Binder rounds against an archease domain

The target is an archease domain-containing protein from Candidatus Melainabacteria bacterium; archeases are best known as partners of the RNA ligase RtcB. The binder is a 91-residue minibinder. Structures and binding effects alike are computed, not measured, and may be mistaken, so whether any of these designs really binds is unknown.

Target sequence: MHIDADLAPDLGFKVTAERLDKLFEETALALTNIIVDTHTVLRKETRKIELFSTNLDELMHAWLGEINYLFQYEGFLPGEFVVEISNDEAGGYRLNASASGEEIDGRDHEIHTKIKTTLVKEHQLERLDDGSWSASVYVYTSR

Starting design: ERERERERRERRRELAVFLYMLFDLFLYLKRRVPKETVLRKSQEFLDEEGDGVDEEVIEDAKELLKKLVDMSISEARKIFKEFIEEKVEEV

Modelled complex:
């Protein structure tokens, strides 16, 4: 892609997991841990998230966008994720998830950085030879 | 080092990130609110967060959003990606 050379991320991370559901849970947790230590987040409230896509890379991008939006625009810090991904009869993937956490409170939470956006490029989500899953994510932060 | 080249790369990067932020917001809204609200909130983002972005890019993005709101998310994603690549190339 022409813009990849000019679009160097501020950081990137990679997650592996035995199941696709777990991969999405761990990737969201990794993203959130860039923002805050999720161990400091109490599970007071739950947000439900439902997504659909025929493409797993697009599903992951949408998923991480939802998590970032919960923080950036709603002031919600999730500390735990439960994800269920099922095959849709229309030939795609449906994600049903809950994100449990609390509203941000400057007295209780030390925010490390803010995420502007993420990029999940084609084939950055893949199934490995041993049957497990891997996802690579580029992250763009406030400087 | 070539300061002008570094500045152009940074402007391209800043524009690309801004447009991806717009698309993230668009996708979030499209799943939750009526088309008119999607357009209004996306246009507000462009006006409020677009300081320093070429006015022509802002207006082109507004016109594009009017078309995308009526499309599937998969088709919208393809078209938005092409738009981002075009505008970044022009910097």
């Amino acid at each position: 892609m022409h813009i990849d050379a000019d679009l160097a991320p501020d950081l990137g991370f990679k997650v592996t997991a035995e199941r696709l559901d777990k991969l999405f849970e761990e990737t969201a947790l990794a993203l959130t841990n860039i923002i805050v230590d999720t161990h400091t987040v109490l599970r007071k409230e739950t947000r439900k998230i439902e997504l659909f896509s025929t493409n797993l890379d697009e599903l992951m991008h949408a998923w991480l966008g939802e998590i970032n939006y919960l923080f950036q625009y709603e002031g919600f810090l999730p500390g735990e994720f439960v994800v269920e991904i099922s095959n849709d009869e229309a030939g795609g993937y449906r994600l049903n998830a809950s994100a449990s956490g609390e509203e941000i409170d400057g007295r209780d939470h030390e925010i490390h950085t803010k995420i502007k956006t993420t990029l999940v490029k084609e084939h950055q989500l893949e199934r490995l030879d041993d049957g497990s899953w891997s996802a690579s994510v580029y992250v763009y932060t406030s400087r | 080092e070539r300061e002008r080249e570094r500045e152009r790369r940074e402007r391209r990067r800043e524009l690309a990130v801004f447009l991806y932020m717009l698309f993230d917001l668009f996708l979030y809204l499209k799943r939750r609110v009526p088309k008119e609200t999607v357009l209004r909130k996306s246009q507000e983002f462009l006006d409020e967060e677009g300081d320093g972005v070429d006015e022509e890019v802002i207006e082109d993005a507004k016109e594009l959003l009017k078309k995308l709101v009526d499309m599937s998310i998969s088709e919208a994603r393809k078209i938005f990606k092409e738009f981002i690549e075009e505008k970044v190339e022009e910097v």

The site combines three parts of the target. The N-terminal loop, from Met1 to Ala8, is largely nonpolar but carries Asp4. Beside it run strands that include Glu50 to Phe52, Lys116 to Leu119, and Tyr140. A helical region adds Glu58, His61, Glu66, Tyr69, Tyr73 and Glu74, making that side acidic and aromatic. The binder meets all this with helix 1 and helix 4. In the starting design, helix 1 sets Ala16 on Leu7, Val17 on Lys116 and Tyr140, and Arg31 and Arg32 opposite Glu66, while Arg77 on helix 4 pairs with Glu58.

Each round tests its substitutions on the incumbent, the best design so far.

1. Y20L/L25K/K81R is expected to be a stronger binder than the starting design, and it becomes the incumbent. On helix 1, Leu20 keeps the contacts Tyr20 had with the target's Ile3, Thr117 and Leu119, while Lys25 touches Tyr69 only lightly where Leu25 sat firmly against it. On helix 4, Lys81 has only slight contact with Met1 and Glu122; Arg81 forms a salt bridge with Asp4. That new pairing of opposite charges may contribute, but the three substitutions arrive together and none can be credited alone.

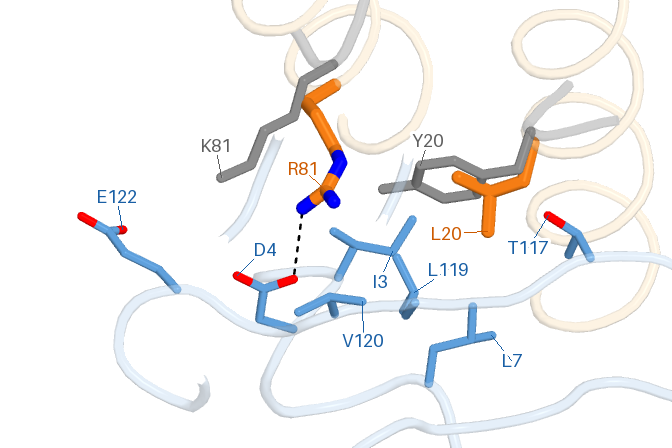
Close-up of Y20L and K81R, with old side chains gray, new ones orange and target residues such as Ile3, Asp4, Thr117 and Leu119 blue. Only one of the repeated predictions is pictured each time, with dashes for its possible hydrogen bonds; the text follows the consensus of the predictions, so the two can differ.

2. M21Q/S74Q comes out behind in the prediction, so the incumbent stays. Met21, on helix 1, lies against the target's Lys116 and Thr117; Gln21 keeps only Lys116. Ser74, on helix 4, hydrogen-bonds to Glu58, and Gln74 loses that bond, though the binder's Arg77 now forms a salt bridge with the same glutamate. Swapping nonpolar Met21 for a polar side chain may cost something, but the contacts do not separate the two substitutions.

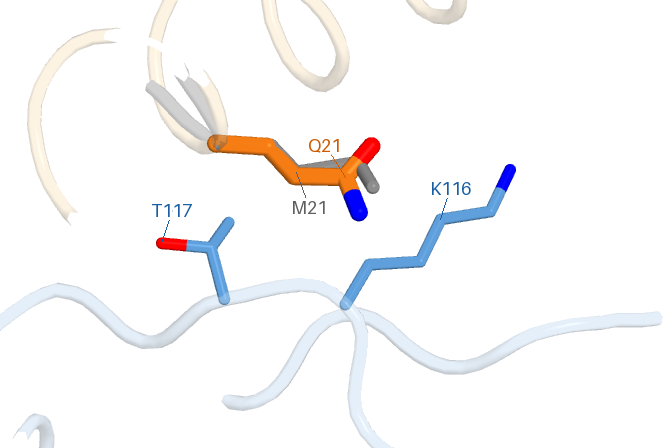
Close-up of M21Q beside the target's Lys116 and Thr117.

3. R13L/F23Y comes out ahead in the prediction and is carried forward as the new incumbent. Both positions are on helix 1. Arg13 touches the target's Leu7, hydrogen-bonds to the backbone of Ala8 and forms a salt bridge with Asp10; Leu13 gives up both polar links and rests on Leu7 and Tyr140. Phe23 has no lasting contact with the target, whereas Tyr23 meets Met1 and His61. The binder also shifts in its pose, bringing Arg12 onto Ala5. The added contacts around Met1 and His61 may help, though the shift makes any single cause hard to isolate.

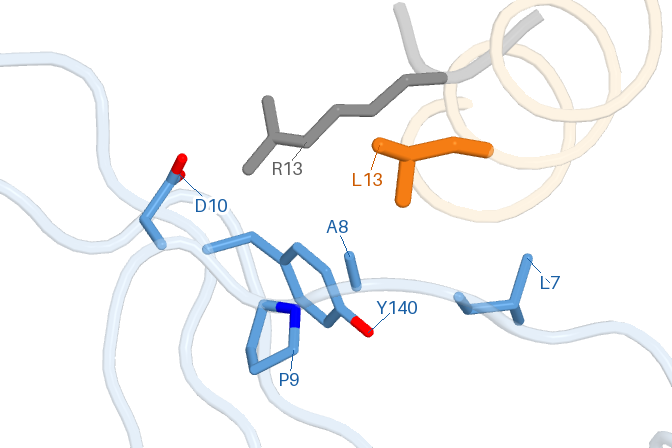
Close-up of R13L near the target's Leu7, Ala8, Asp10 and Tyr140.

4. Y23K/R81S is expected to be a much weaker binder, and the incumbent stands. Lys23 still reaches the target's Met1 but loses His61, which Tyr23 had covered. On helix 4, Arg81 contacts Met1 and holds a salt bridge with Glu58; Ser81 loses the salt bridge and nearly all of the Met1 contact. Lysine has no aromatic ring to set against His61, which may be part of the cost, but the shares of the two substitutions remain unknown.

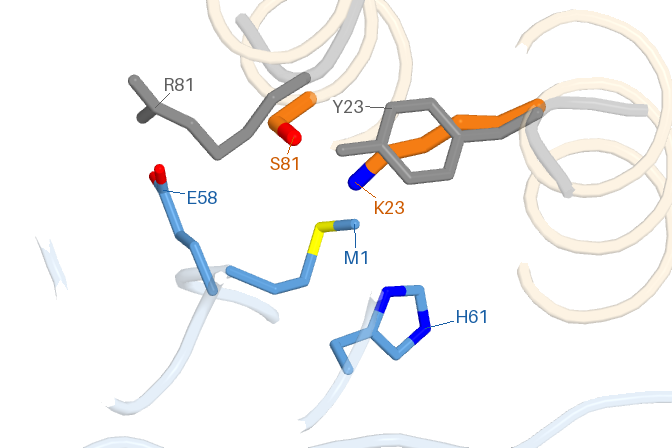
Close-up of Y23K and R81S, with the target's Met1, Glu58 and His61.

5. L13R/R81Q leaves predicted affinity about level, so the incumbent is kept. Arg13 restores the hydrogen bond to the backbone of the target's Ala8 and the salt bridge with Asp10, and it keeps Tyr140 while losing Leu7. Gln81 still touches Met1 but cannot form the salt bridge Arg81 has with Glu58. One charge pair is gained as another is lost, which may be why the prediction hardly moves.

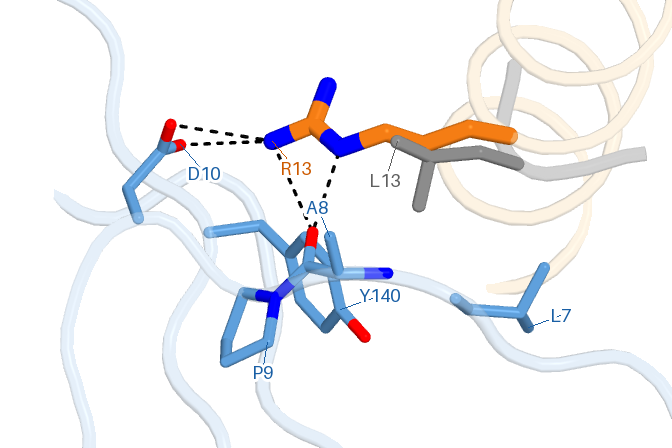
Close-up of L13R, with the target's Leu7, Ala8, Asp10 and Tyr140.

6. V17L/M21E/E85A sends predicted affinity down sharply, and the incumbent remains. Leu17 keeps Val17's contact with the target's Tyr140 but loses Lys116. Glu21 stays near Lys116 and loses Thr117, while its backbone gains a hydrogen bond to Tyr69. On helix 4, Glu85 touches Met1 and His2 and hydrogen-bonds to the backbone of His2; Ala85 reaches nothing. Alanine is probably too small to replace those loop contacts, but the damage cannot be assigned to one of the three.

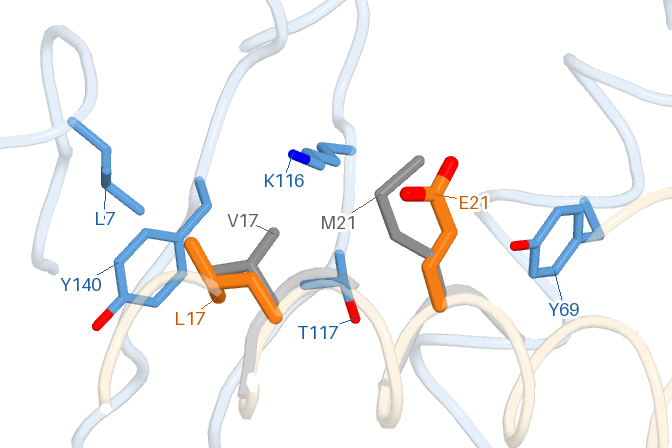
Close-up of V17L and M21E, with the target's Tyr69, Lys116, Thr117 and Tyr140.

7. A16G/Y28F is predicted to bind about as well as the incumbent, which therefore stays. Gly16, on helix 1, has only a faint contact with the target's Leu7, where Ala16 sat against it. Farther along the same helix, Tyr28 touches Glu66, Tyr69, Tyr73 and Glu74 and hydrogen-bonds to Glu74. Phe28 keeps Glu66 and Tyr69 but, lacking a hydroxyl, loses the hydrogen bond. The aromatic ring it retains may preserve most of what this position provides.

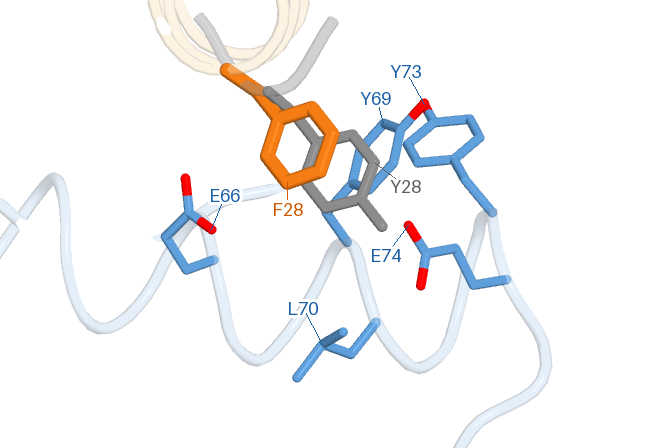
Close-up of Y28F, with the target's Glu66, Tyr69, Tyr73 and Glu74.

8. R31P/R32Q comes out far behind in the prediction, and the incumbent is unchanged. These neighbors sit near the end of helix 1. Arg31 contacts the target's Leu51 and forms a salt bridge with Glu66; Arg32 forms salt bridges with Glu66 and Glu74. Pro31 and Gln32 hold none of this, and the binder settles into a shifted pose. Removing two positive charges from opposite an acidic patch is a likely reason, although the round cannot rank the two positions.

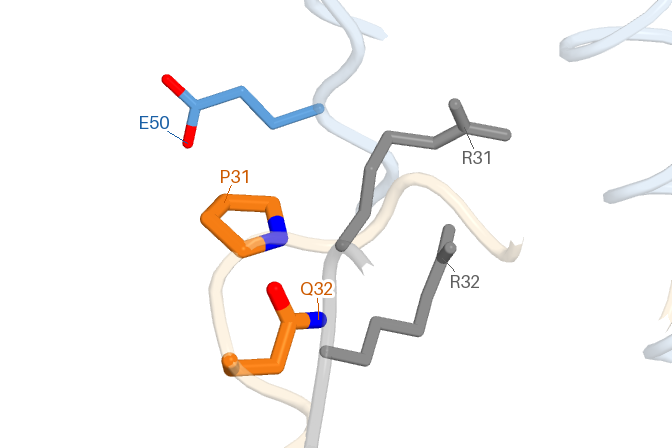
The old binder laid onto the new pose around R31P and R32Q, with the target's Glu50.

9. R77A/E85R is expected to be a stronger binder, and it takes over as the incumbent. Both positions are on helix 4. Arg77 hydrogen-bonds to the backbone of the target's Phe52, and Ala77 makes no lasting contact. Glu85 touches Met1 and His2 and hydrogen-bonds to the backbone of His2; Arg85 lies against His2 and Ile3 instead. On paper more contacts are lost than gained, so the contacts do not explain the improvement, and the pair can only be credited jointly.

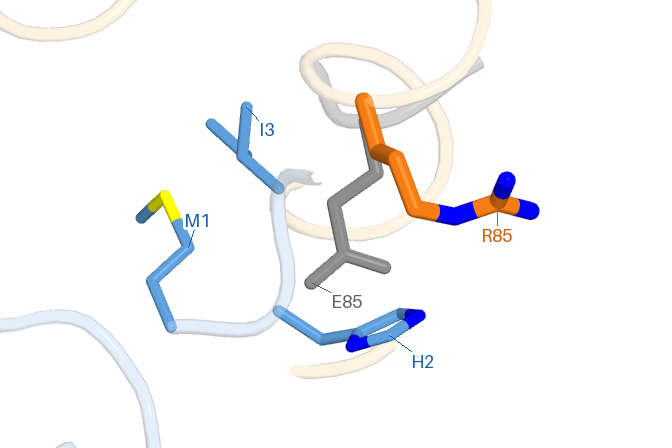
Close-up of E85R beside the target's Met1, His2 and Ile3.

10. A16M/V17Q is predicted to bind far more weakly, leaving the incumbent in place. Met16 reaches more of the target than Ala16 did, touching Ile3, Leu7, Leu119 and Tyr140. Gln17 keeps Tyr140 and hydrogen-bonds to Lys116. Elsewhere, though, Arg12 leaves Ala5, Met21 leaves Thr117, and Glu89 loses its hydrogen bond to the backbone of Asp4. The larger side chain at 16 may crowd the interface and unseat its neighbors, but V17Q could share the blame.

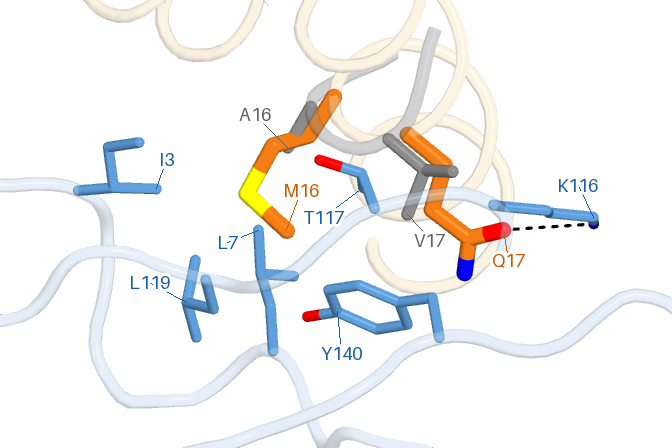
Close-up of A16M and V17Q, with the target's Ile3, Leu7, Lys116 and Tyr140.

11. L13W/R81L makes predicted affinity fall a long way, so the incumbent holds. Trp13 hydrogen-bonds to the backbone of the target's Ala8 and touches Tyr140 and Arg143, but it loses Leu7. Leu81 swaps Arg81's Met1 contact and Glu58 salt bridge for a contact with Ile3. Arg12, Met21 and Arg85 each lose a target contact as well. Tryptophan's bulk may disturb the fit of helix 1, though the lost charge at 81 changes in the same round.

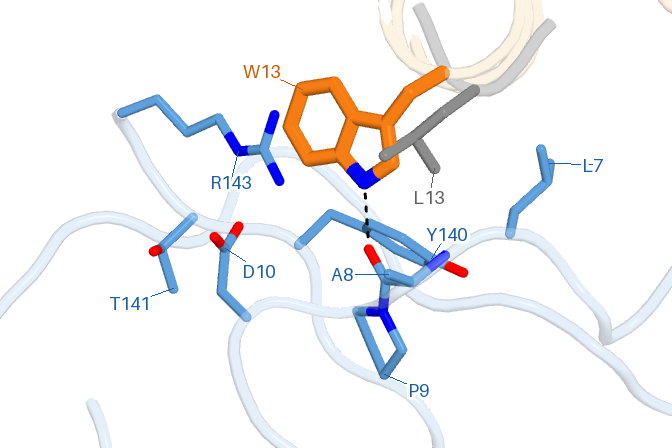
Close-up of L13W, with the target's Leu7, Ala8, Tyr140 and Arg143.

12. A16D/R85S is expected to be a much weaker binder, and the incumbent stays. Asp16 loses Ala16's contact with the target's Leu7, and Ser85 loses Arg85's contacts with His2 and Ile3. Arg12 also comes away from Ala5, and Arg81 from Met1. A charged aspartate is a poor match for nonpolar Leu7, which may account for some of the drop; the loss at 85 may account for more.

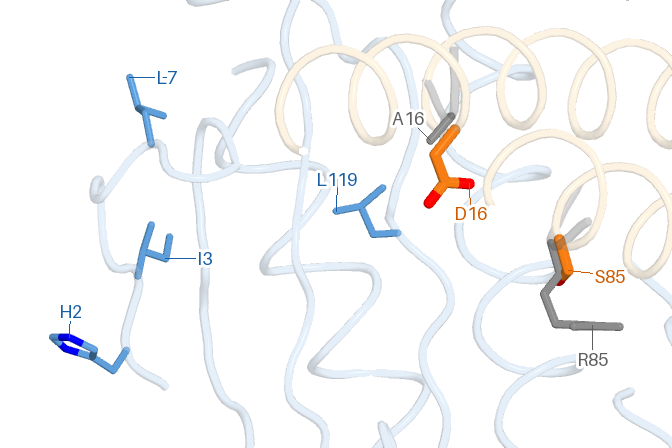
Close-up of A16D and R85S, with the target's His2, Ile3 and Leu7.

13. M21E/S74A brings no clear change in predicted affinity, and the incumbent is retained. Glu21 keeps Met21's contact with the target's Lys116 and loses Thr117. Ser74 has only a slight contact with Phe52, and Ala74 has none. A negative charge beside Lys116 may make up for the contact lost at Thr117.

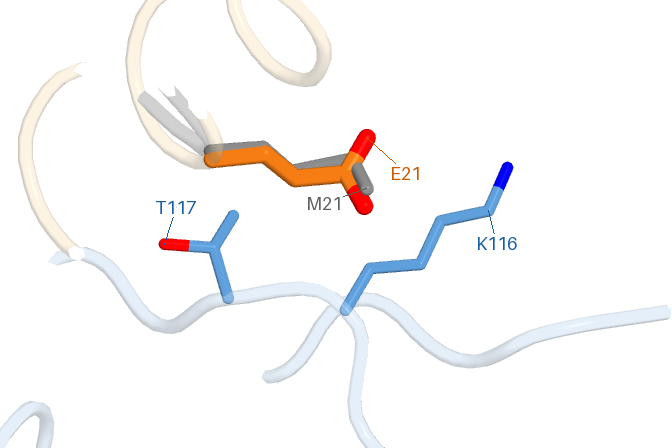
Close-up of M21E beside the target's Lys116 and Thr117.

14. D24N/K25Y/S74A comes out behind in the prediction, so the incumbent remains. On helix 1, Asn24 keeps Asp24's hydrogen bonds to the target's His61 and Thr117 and adds contact with Tyr69. Tyr25 still touches Tyr69 and Tyr73 but loses Lys25's hydrogen bond to Tyr73. Ala74 gives up only the slight touch on Phe52. That lost hydrogen bond may matter, yet with so much of the interface preserved, the contacts explain the decline only in part.

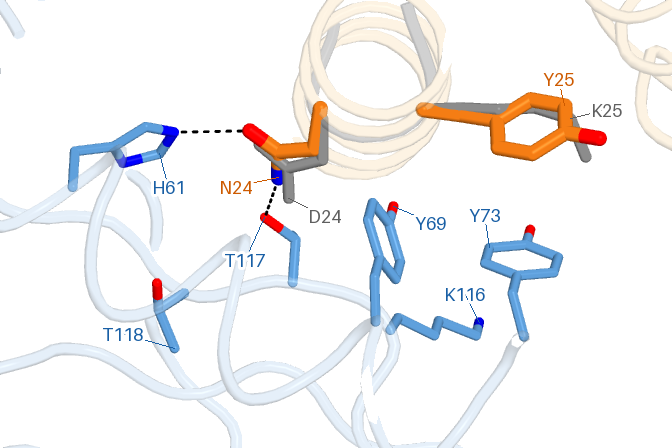
Close-up of D24N and K25Y, with the target's His61, Tyr69, Tyr73 and Thr117.

15. L13V/E89Q is predicted to be roughly equal to the incumbent, which is kept. Val13 holds the same two target residues as Leu13, Leu7 and Tyr140. Near the end of helix 4, Glu89 hydrogen-bonds to the backbone of Asp4 while its own negative charge lies close to that of Asp4; Gln89 has no lasting contact. Relief from the repulsion may offset the lost hydrogen bond.

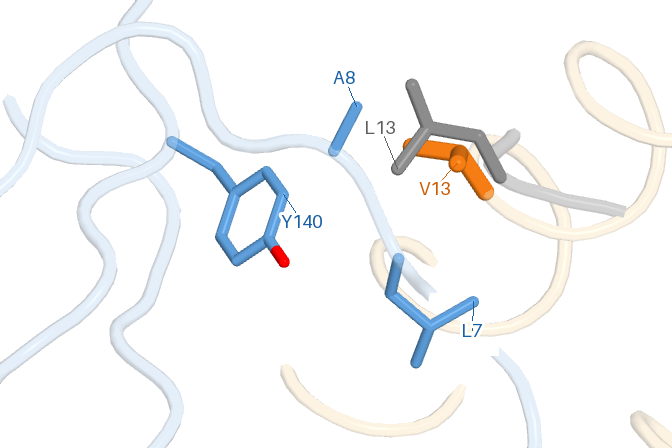
Close-up of L13V, with the target's Leu7, Ala8 and Tyr140.

16. I84R/R85T/E89Q drops far behind in the prediction, and the incumbent stands. All three are on helix 4. Ile84 brushes the target's Ile3, and Arg84 brushes Leu119 instead. Thr85 loses both His2 and Ile3, and Gln89 loses the link to Asp4. Threonine is much shorter than arginine, which may leave the N-terminal loop uncovered, but I84R could also contribute.

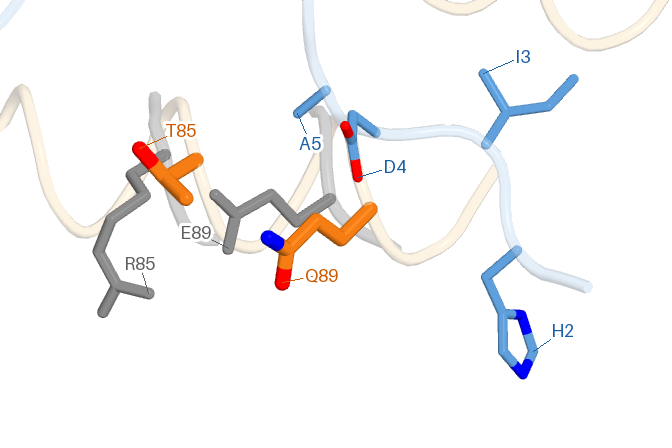
Close-up of R85T and E89Q, with the target's His2, Ile3 and Asp4.

17. V17L/L29E is expected to be a much weaker binder, and the incumbent is unchanged. Leu17 retains the target's Tyr140 but loses Lys116. Leu29 has a marginal contact with Tyr73, and Glu29 has none. Arg12, Met21 and Lys25 also lose contacts, with Ala5, Thr117 and Tyr69 respectively. Leucine's extra size at 17 may disturb a close fit, although L29E is not tested apart from it.

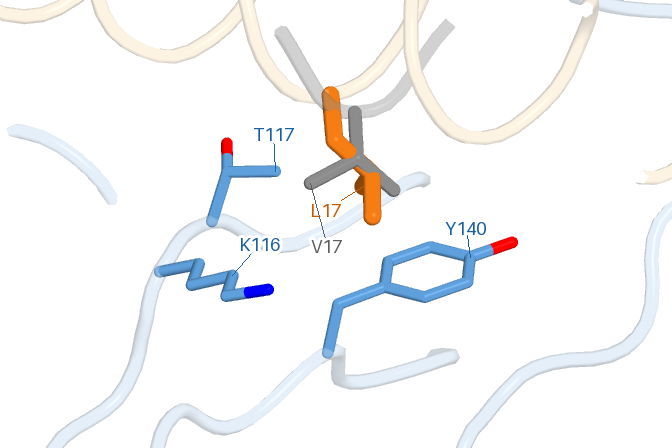
Close-up of V17L, with the target's Lys116, Thr117 and Tyr140.

18. K25D/R32T produces a steep fall in predicted affinity, and the incumbent stays. Lys25 touches the target's Tyr69 and Tyr73 and hydrogen-bonds to Tyr73, while Arg32 forms a salt bridge with Glu66. With Asp25 and Thr32 the model does not settle on a reliable placement, so there are no new contacts to compare. Both substitutions make the binder less positive where the target is acidic, a plausible reason for the fall.

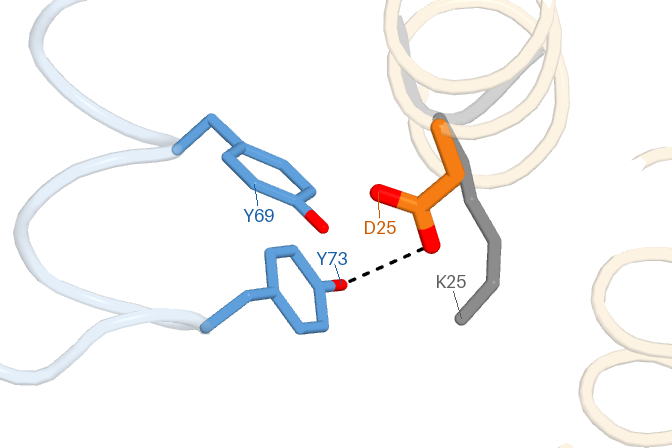
Close-up of K25D, with the target's Tyr69 and Tyr73.

19. Y23F/Y28N/E89D is predicted to bind far more weakly, so the incumbent is kept. Phe23 preserves the contact with the target's His61. Asn28 keeps Tyr69 and hydrogen-bonds to the backbone of Gly65, but it loses Glu66, Tyr73 and the hydrogen bond to Glu74. Asp89 loses Glu89's link to Asp4. Asparagine has no aromatic ring to set against the tyrosines, which may explain much of the loss, though three positions change at once.

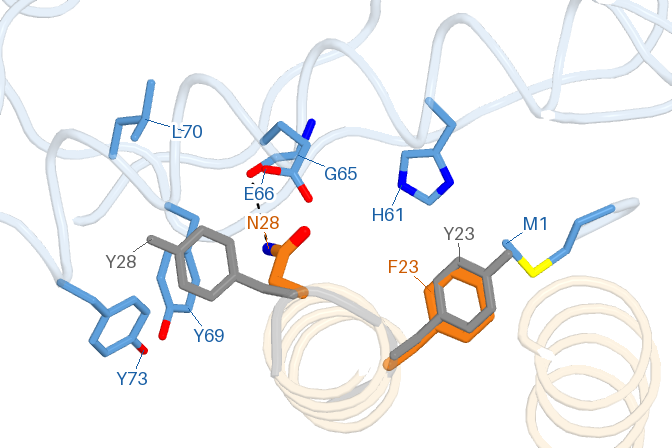
Close-up of Y23F and Y28N, with the target's His61, Gly65, Glu66, Tyr69 and Tyr73.

The best design overall is the incumbent set in round 9, which combines Y20L/L25K/K81R, R13L/F23Y and R77A/E85R. It is expected to be a far stronger binder than the starting design.

Final design: ERERERERRERRLELAVFLLMLYDKFLYLKRRVPKETVLRKSQEFLDEEGDGVDEEVIEDAKELLKKLVDMSISEAAKIFREFIREKVEEV

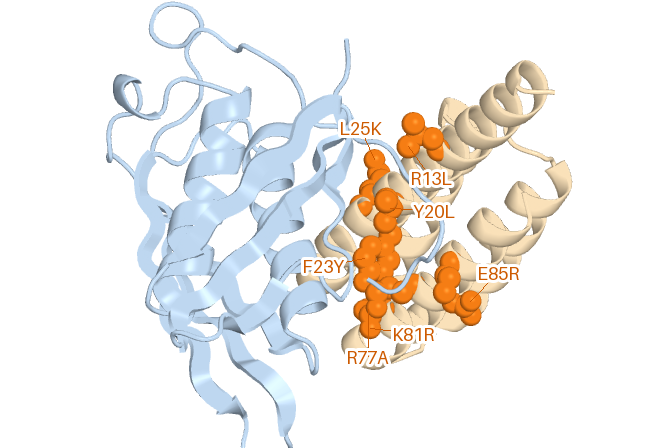
The whole final complex, with the target pale blue, the binder pale orange and the side chains that differ from the start shown as orange spheres.

What this target wants from a binder

The predictions favor a helix 1 that changes character along its length. Near the target's Leu7, position 16 favors something small: alanine serves, glycine is tolerated in its pair, and the rounds with methionine or aspartate fall far behind. Position 13 is more forgiving, since leucine, valine and arginine all appear in designs predicted to be about equally good, while the round with tryptophan does badly. Valine is the safest choice at 17, against Lys116 and Tyr140; every round that replaces it fares much worse, though always alongside other substitutions.

Farther along, an aromatic side chain is favored at 28, and tyrosine at 23 suits Met1 and His61. Asp24 is worth keeping for its hydrogen bonds to His61 and Thr117, though the evidence against asparagine is mixed with other changes. Facing Glu66, Glu74 and the nearby tyrosines, the predictions favor positive side chains at 25, 31 and 32. The rounds that remove charge there do poorly, and an acidic residue at 25 looks especially risky.

On helix 4, arginine at 85 is favored against His2 and Ile3, and small replacements there accompany large predicted losses. Arginine at 81 can pair with Glu58, but glutamine is tolerated in one combination, so that salt bridge does not look essential. Position 89 seems flexible, as glutamine there is tolerated alongside L13V.

The main things to avoid are bulk at 16, lost positive charge opposite the acidic helices, and short side chains at 85. Adding contacts is not a reliable guide by itself: A16M gains several in a round predicted to be far worse, while R77A/E85R loses some and comes out ahead. Most of these lessons rest on substitutions made together, so testing them singly is the natural next step.